# Interface mutations in a minibinder against a bacterial DUF6429 protein

The target is a bacterial DUF6429 domain-containing protein.

Target sequence: MDKINPEEAMKELTLMLMYLSRFTGEKDFYNAQYYSTWKGYSFHVINELVDNEYVFDGKHPSRTKSVTFSEKGLAEAQKLLEKYHIDDWKK

Starting minibinder sequence: SPYLKAIEGNEELQQRANRVMVRVMDEVERTLKETGSLSLAIQAARETGDRELRKAIAGLSPEDQAAVSAQVEEWVGVLVVRLEIMQ

Co-folded model of the target and the binder:
């Protein structure tokens, strides 16, 4: 039985949930290439996702409700969904 | 679920669902750190999800309640599957 690392578990769980709730805006041509997702999860988890370059937060994090996925973050989330056989309802 | 598409594009409903999951994740993390028990963390996810969902849907139309509920149930299901794999 593998050792349980709560910090790694929370990172994975949060990244998958953020991915499943991702959205694009209507107003920007580049929105077809970028996905955003809502914040609100604990700062230590969000900061870890930023440190791993899975998401980008703005210069003023307290002023925004969302972060933007990097390509690395999208790929990792997709990999996790496939690994755990979780359907992506957004396709 | 036919309701998952209904929440797309509706920021208010998305925020209600997100708020539930933020609280669920807080309780899962707390339970894992305090007890080390995956079974208790799964129980915490379900109980917190049920409690917070009822608050989040209060006052919404039946269709909006169904949409938020379906979204939260989907996300809690993802959590439970992932936690069960860790057992």

All structures and effects on binding reported here are computed predictions, not measurements.

## Helix 2 and the target surface from P6 to H44

Provided Q14W is present, the binder's predicted hold on the target loosens sharply relative to the starting design, which serves as the template until a candidate outranks it. Binder Q14, on helix 2, lies against target W38 and hydrogen-bonds to it. The mutant cannot be placed on the target with confidence, so its contacts are unknown. A bulky indole probably cannot reproduce the fit of the slim glutamine amide, and Q14 is kept.

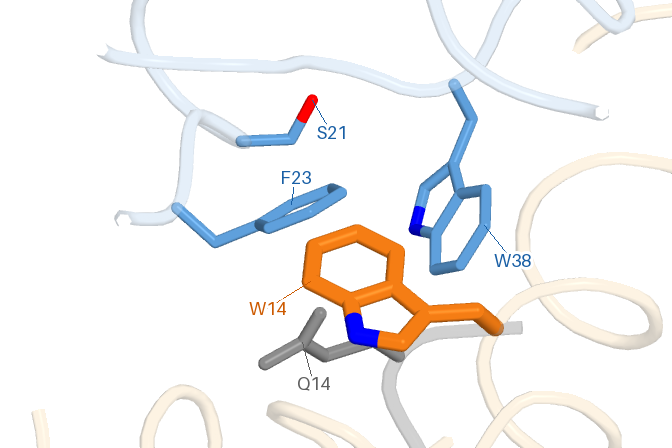
Q14W beside target S21, F23 and W38, with the old side chain in gray, the new one in orange and target residues in blue. Only one of the repeated predictions is pictured each time, with dashes for its possible hydrogen bonds; the discussion ignores those that don't recur across predictions.

With E29I, the computed affinity falls steeply. Binder E29, further along helix 2, rests on target M10 and hydrogen-bonds to target H44, whereas the candidate has no reliable binding pose. A short, branched, nonpolar side chain may suit this partly polar site poorly, although the loss cannot be assigned to the hydrogen bond alone. The mutation is dropped.

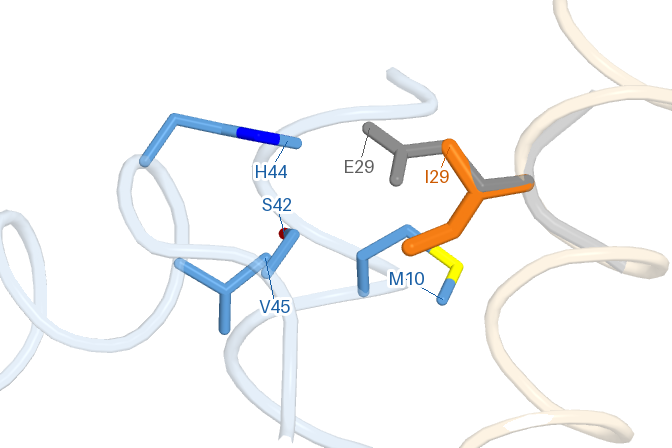
E29I, laid onto the earlier design's pose, with target M10, S42, H44 and V45.

The bottom line on N18S+L32V is much poorer predicted binding. On helix 2, N18 touches target W38 and hydrogen-bonds to the backbone of target K39, while L32 covers target P6. Both replacements are shorter and may fail to reach these partners. The modelled complex is too uncertain to confirm this, and neither mutation can be blamed individually. The template is unchanged.

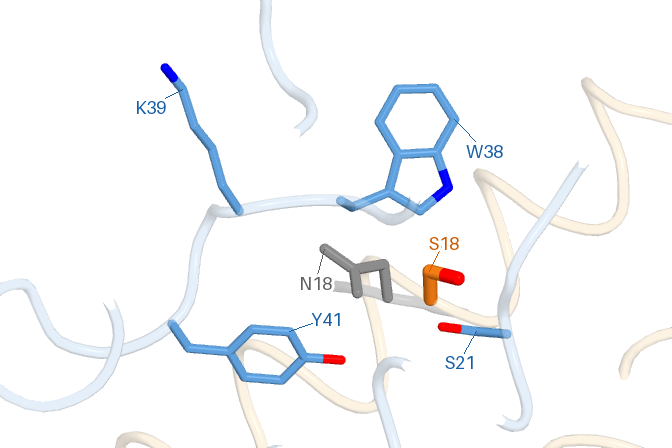
N18S with target S21, W38, K39 and Y41.

## Helix 4 near target Y84

For E74A+V81K, modelled binding improves over the template. Binder E74 has no stable contact with the target, whereas A74 sits against target W89. Binder V81 only grazes target Y84 and I86, whereas K81 hydrogen-bonds to the backbone of target H85. A methyl group plausibly suits the indole better than a carboxylate does, and lysine offers reach and a hydrogen-bond donor. Their separate contributions are unresolved, and both enter the template.

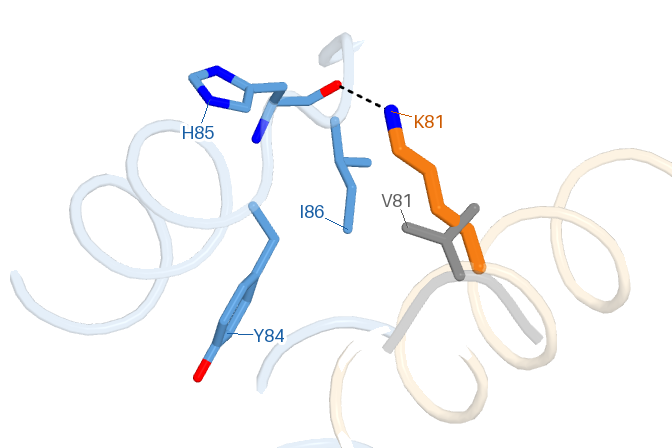
V81K with target Y84, H85 and I86.

Once R82T is added, the binder's hold is expected to tighten. Binder R82 forms a salt bridge with target E12, hydrogen-bonds to target Y84, and lies against target L13, M16 and Y84. Threonine gives up the polar interactions but keeps the packing. Nearby, binder K81 gains contact with target H85, and binder M86 with target L13 and Y84. One interpretation is that holding a charge in this largely nonpolar site costs more than the salt bridge returns. T82 is carried forward.

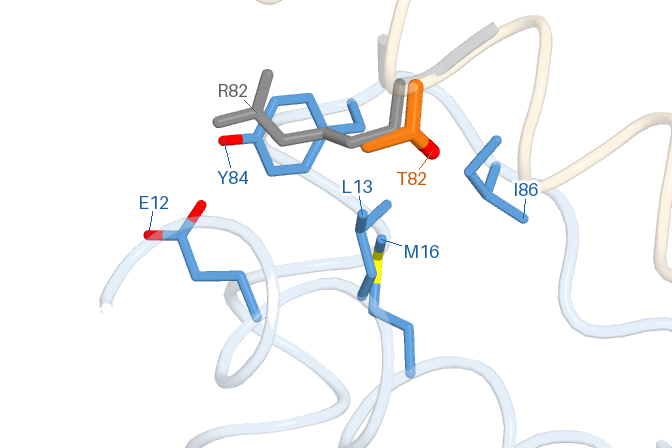
R82T with target E12, L13, M16, Y84 and I86.

## Positions facing target S42 and Y84

With D26L, predicted affinity stays about where it was. Binder D26, on helix 2, makes only glancing contact with target S42, and the same is true of leucine. The position seems too peripheral for the exchange of a charge for a hydrocarbon to matter. The template retains D26.

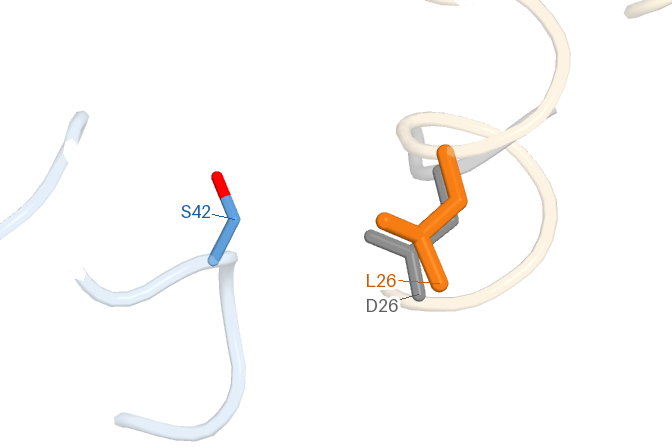
D26L with target S42.

The net result of K81Y is essentially unaffected binding in the model. Binder K81 hydrogen-bonds to the backbone of target H85 and leans on target H85 and I86. Tyrosine keeps the I86 contact and bonds to the backbone of target Y84 instead. One backbone interaction appears to substitute for the other, and K81 stays.

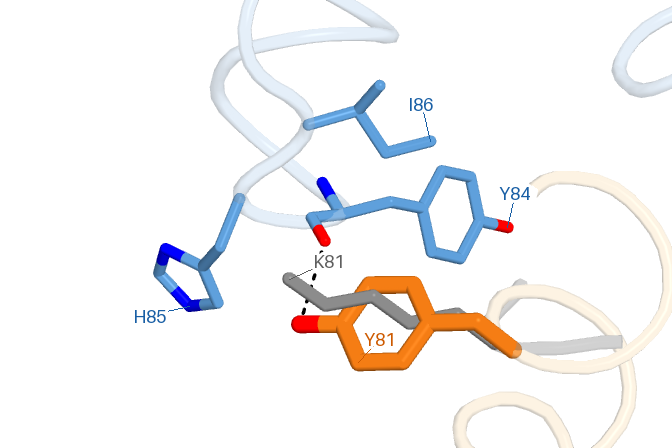
K81Y with target Y84, H85 and I86.

For T82V, computed binding holds steady against the template. Valine has nearly the shape of threonine, preserves its contacts with target L13, M16 and Y84, and also reaches target I86. This suggests that the threonine hydroxyl is not what makes T82 preferable to arginine. Valine is not adopted.

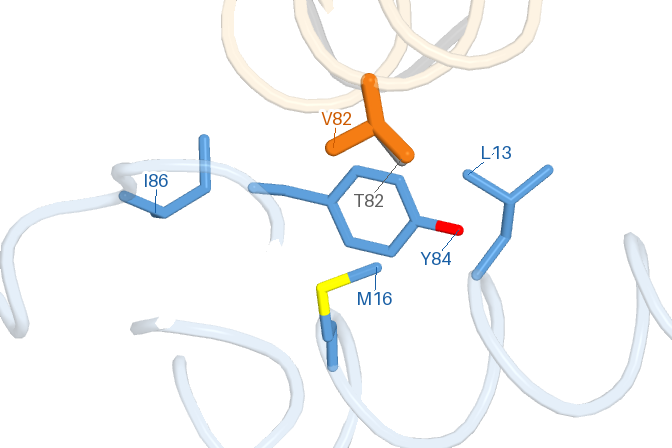
T82V with target L13, M16, Y84 and I86.

## The nonpolar patch around target L13 and L17

When M25W is present, the binder's modelled grip loosens greatly. Binder M25, on helix 2, nestles among target M10, L13, T14, L17 and Y41. Tryptophan touches the same residues and adds a hydrogen bond to T14. Elsewhere on the helix, however, target W38 loses its packing with binder E11 and N18 and its hydrogen bond with binder Q14. The rigid ring probably displaces the helix where flexible methionine fits easily, so a local gain comes with a wider loss. M25 is retained.

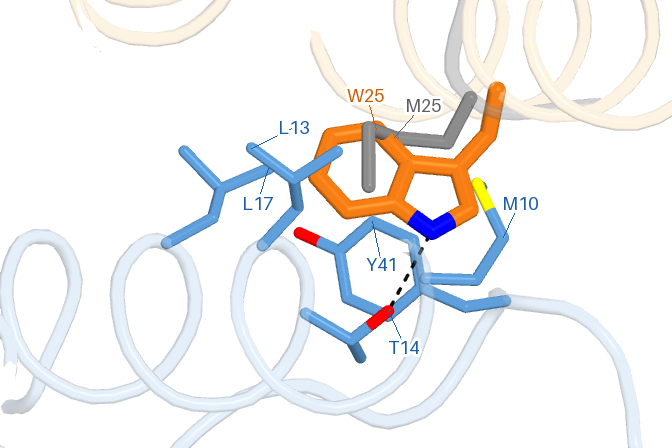
M25W with target M10, L13, T14, L17 and Y41.

With W75L, the predicted affinity rises. Binder W75, on helix 4, contacts target L17, S21 and W89. Leucine keeps the nonpolar partners L17 and W89 and no longer touches S21. The contacts alone do not explain the gain, though a smaller hydrophobic side chain may be easier to accommodate here. L75 joins the template.

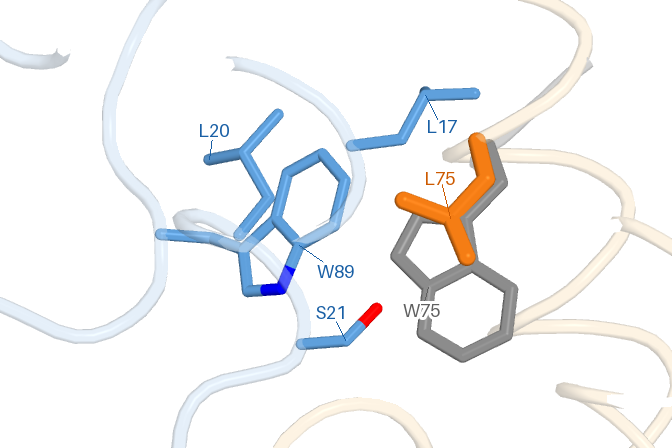
W75L with target L17, L20, S21 and W89.

The bottom line on L79F is poorer computed binding. Binder L79, a helical turn beyond L75, rests on target L13. Phenylalanine extends to target L17 as well, but binder M86 loses its own contact with L13. The larger ring may prop the end of helix 4 away from the target, and the template keeps L79.

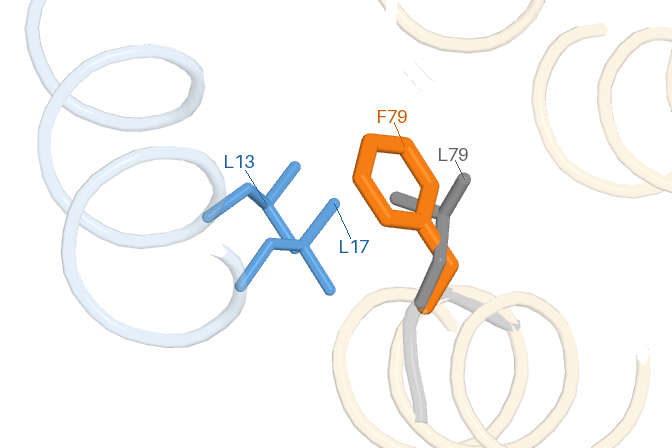
L79F with target L13 and L17.

## Helix 2 beside target W38

For N18H, predicted binding remains level with the template. Like asparagine, histidine lies against target W38 and hydrogen-bonds to the backbone of target K39, and it also touches target Y41. The imidazole thus appears to be a workable stand-in for the amide. The hydrogen bond between binder E29 and target H44 disappears without a net penalty, which suggests that its loss alone would not account for E29I. N18 remains in place.

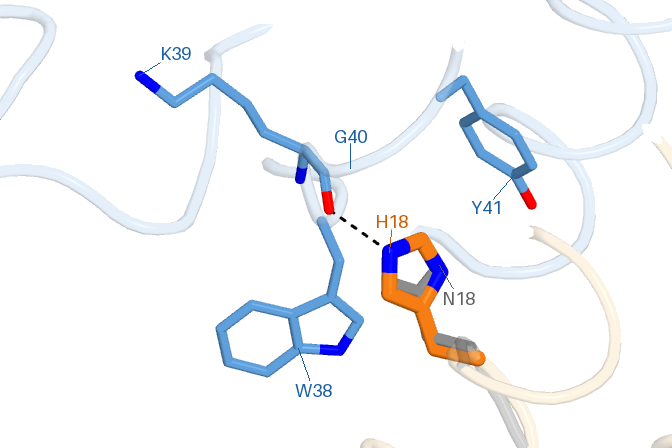
N18H with target W38, K39, G40 and Y41.

Provided E11Y is present, the binder is expected to hold the target about as firmly as before. Binder E11 touches target W38, and tyrosine spans both W38 and target F23. Meanwhile, binder N18 loses its hydrogen bond to the backbone of target K39. The aromatic gain and polar loss may cancel, and the mutation is not carried forward.

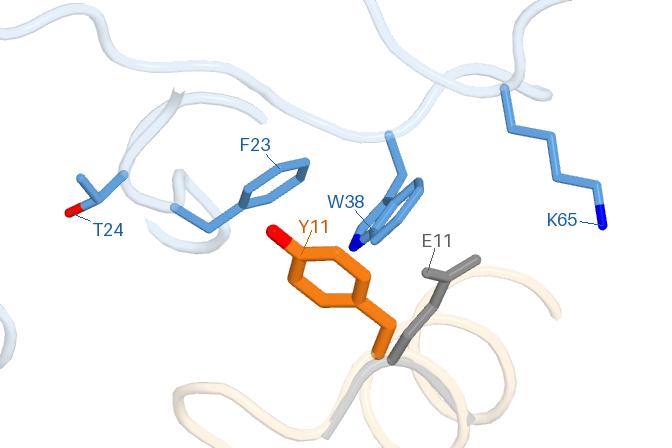
E11Y with target F23, T24, W38 and K65.

## Helix 4 beside target E12 and M16

With T82W, the modelled affinity is little changed. Tryptophan keeps the contacts with target L13, M16 and Y84, adds target A9 and hydrogen-bonds to target E12. Its neighbours adjust: binder V78 gains target L17, binder K81 stops packing against target H85 and I86, and binder L83 leaves target L13. Because so large a residue is tolerated, charge is a likelier explanation than size for the poorer showing of arginine. The template keeps T82.

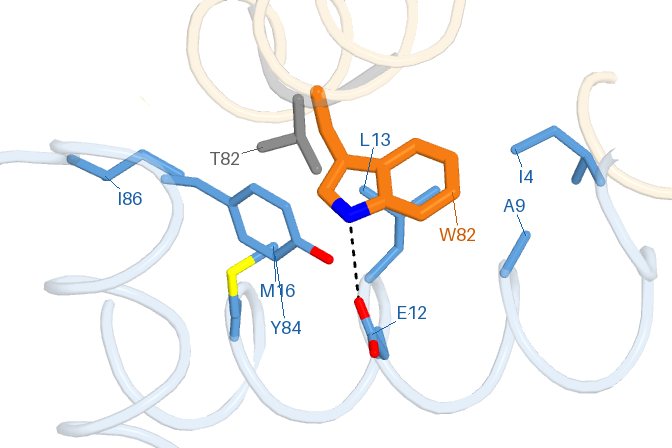
T82W with target I4, A9, E12, L13, M16, Y84 and I86.

## The target loops at G40 and K90

The overall prediction for V22F is unaffected binding. Binder V22, on helix 2, sits against target G40 and Y41. Phenylalanine also reaches target K39, and binder M21 comes into contact with Y41. In exchange, binder Q14 and K33 lose their packing against target W38 and P6, respectively, and binder N18 loses its backbone hydrogen bond to K39. The added bulk seems merely to redistribute contacts, so V22 stays.

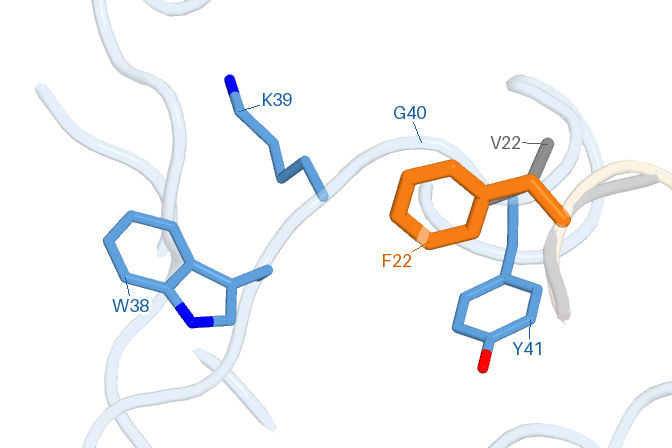
V22F with target W38, K39, G40 and Y41.

For E8H, computed binding is on a par with the template. Binder E8, in a loop, forms a salt bridge with target K90, which histidine replaces with a hydrogen bond. Either polar partner may suffice, or the contact may contribute little. E8 is retained.

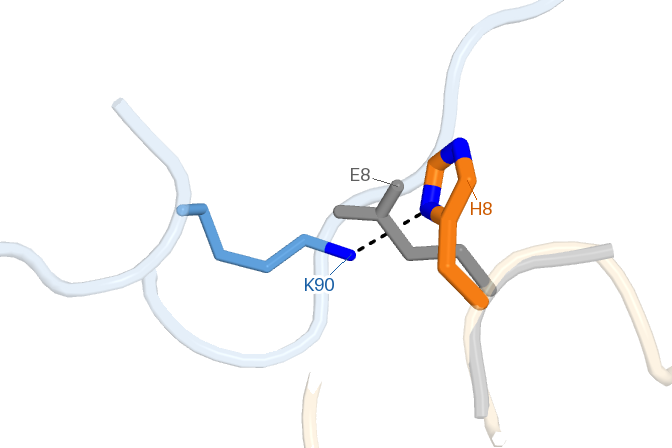
E8H with target K90.

## The whole interface

The best design carries E74A+W75L+V81K+R82T, all on helix 4. It is predicted to bind far better than the starting design, and its interface is modelled with confidence.

Final sequence: SPYLKAIEGNEELQQRANRVMVRVMDEVERTLKETGSLSLAIQAARETGDRELRKAIAGLSPEDQAAVSAQVEALVGVLVKTLEIMQ

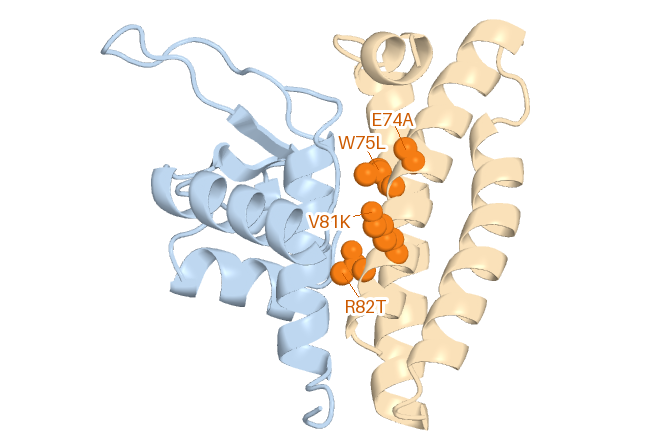
The final complex, with the target in pale blue, the binder in pale orange and the side chains that differ from the start as orange spheres.

The predictions favor a binder that covers target L13 and L17 with medium-sized nonpolar side chains: methionine at binder position 25 and leucine at 75 and 79. Along helix 2, they favor glutamine at 14 against target W38 and glutamate at 29 beside target M10 and H44. Asparagine or histidine serves at 18, with leucine kept at 32.

On helix 4, they favor alanine at 74 together with a residue at 81 that can hydrogen-bond to the target backbone, either lysine or tyrosine. Position 82 does best with an uncharged side chain against target L13, M16 and Y84, with threonine, valine and tryptophan faring alike. Binder positions 8, 11, 22 and 26 accept the tested replacements without a predicted benefit.

The predictions disfavor tryptophan at binder positions 14, 25 and 75, phenylalanine at 79, isoleucine at 29, arginine at 82, and shortening 18 and 32 together. Around target L13 and L17, a larger ring can add local contacts and still weaken predicted binding, so a side chain is best judged by how the rest of its helix sits on the target.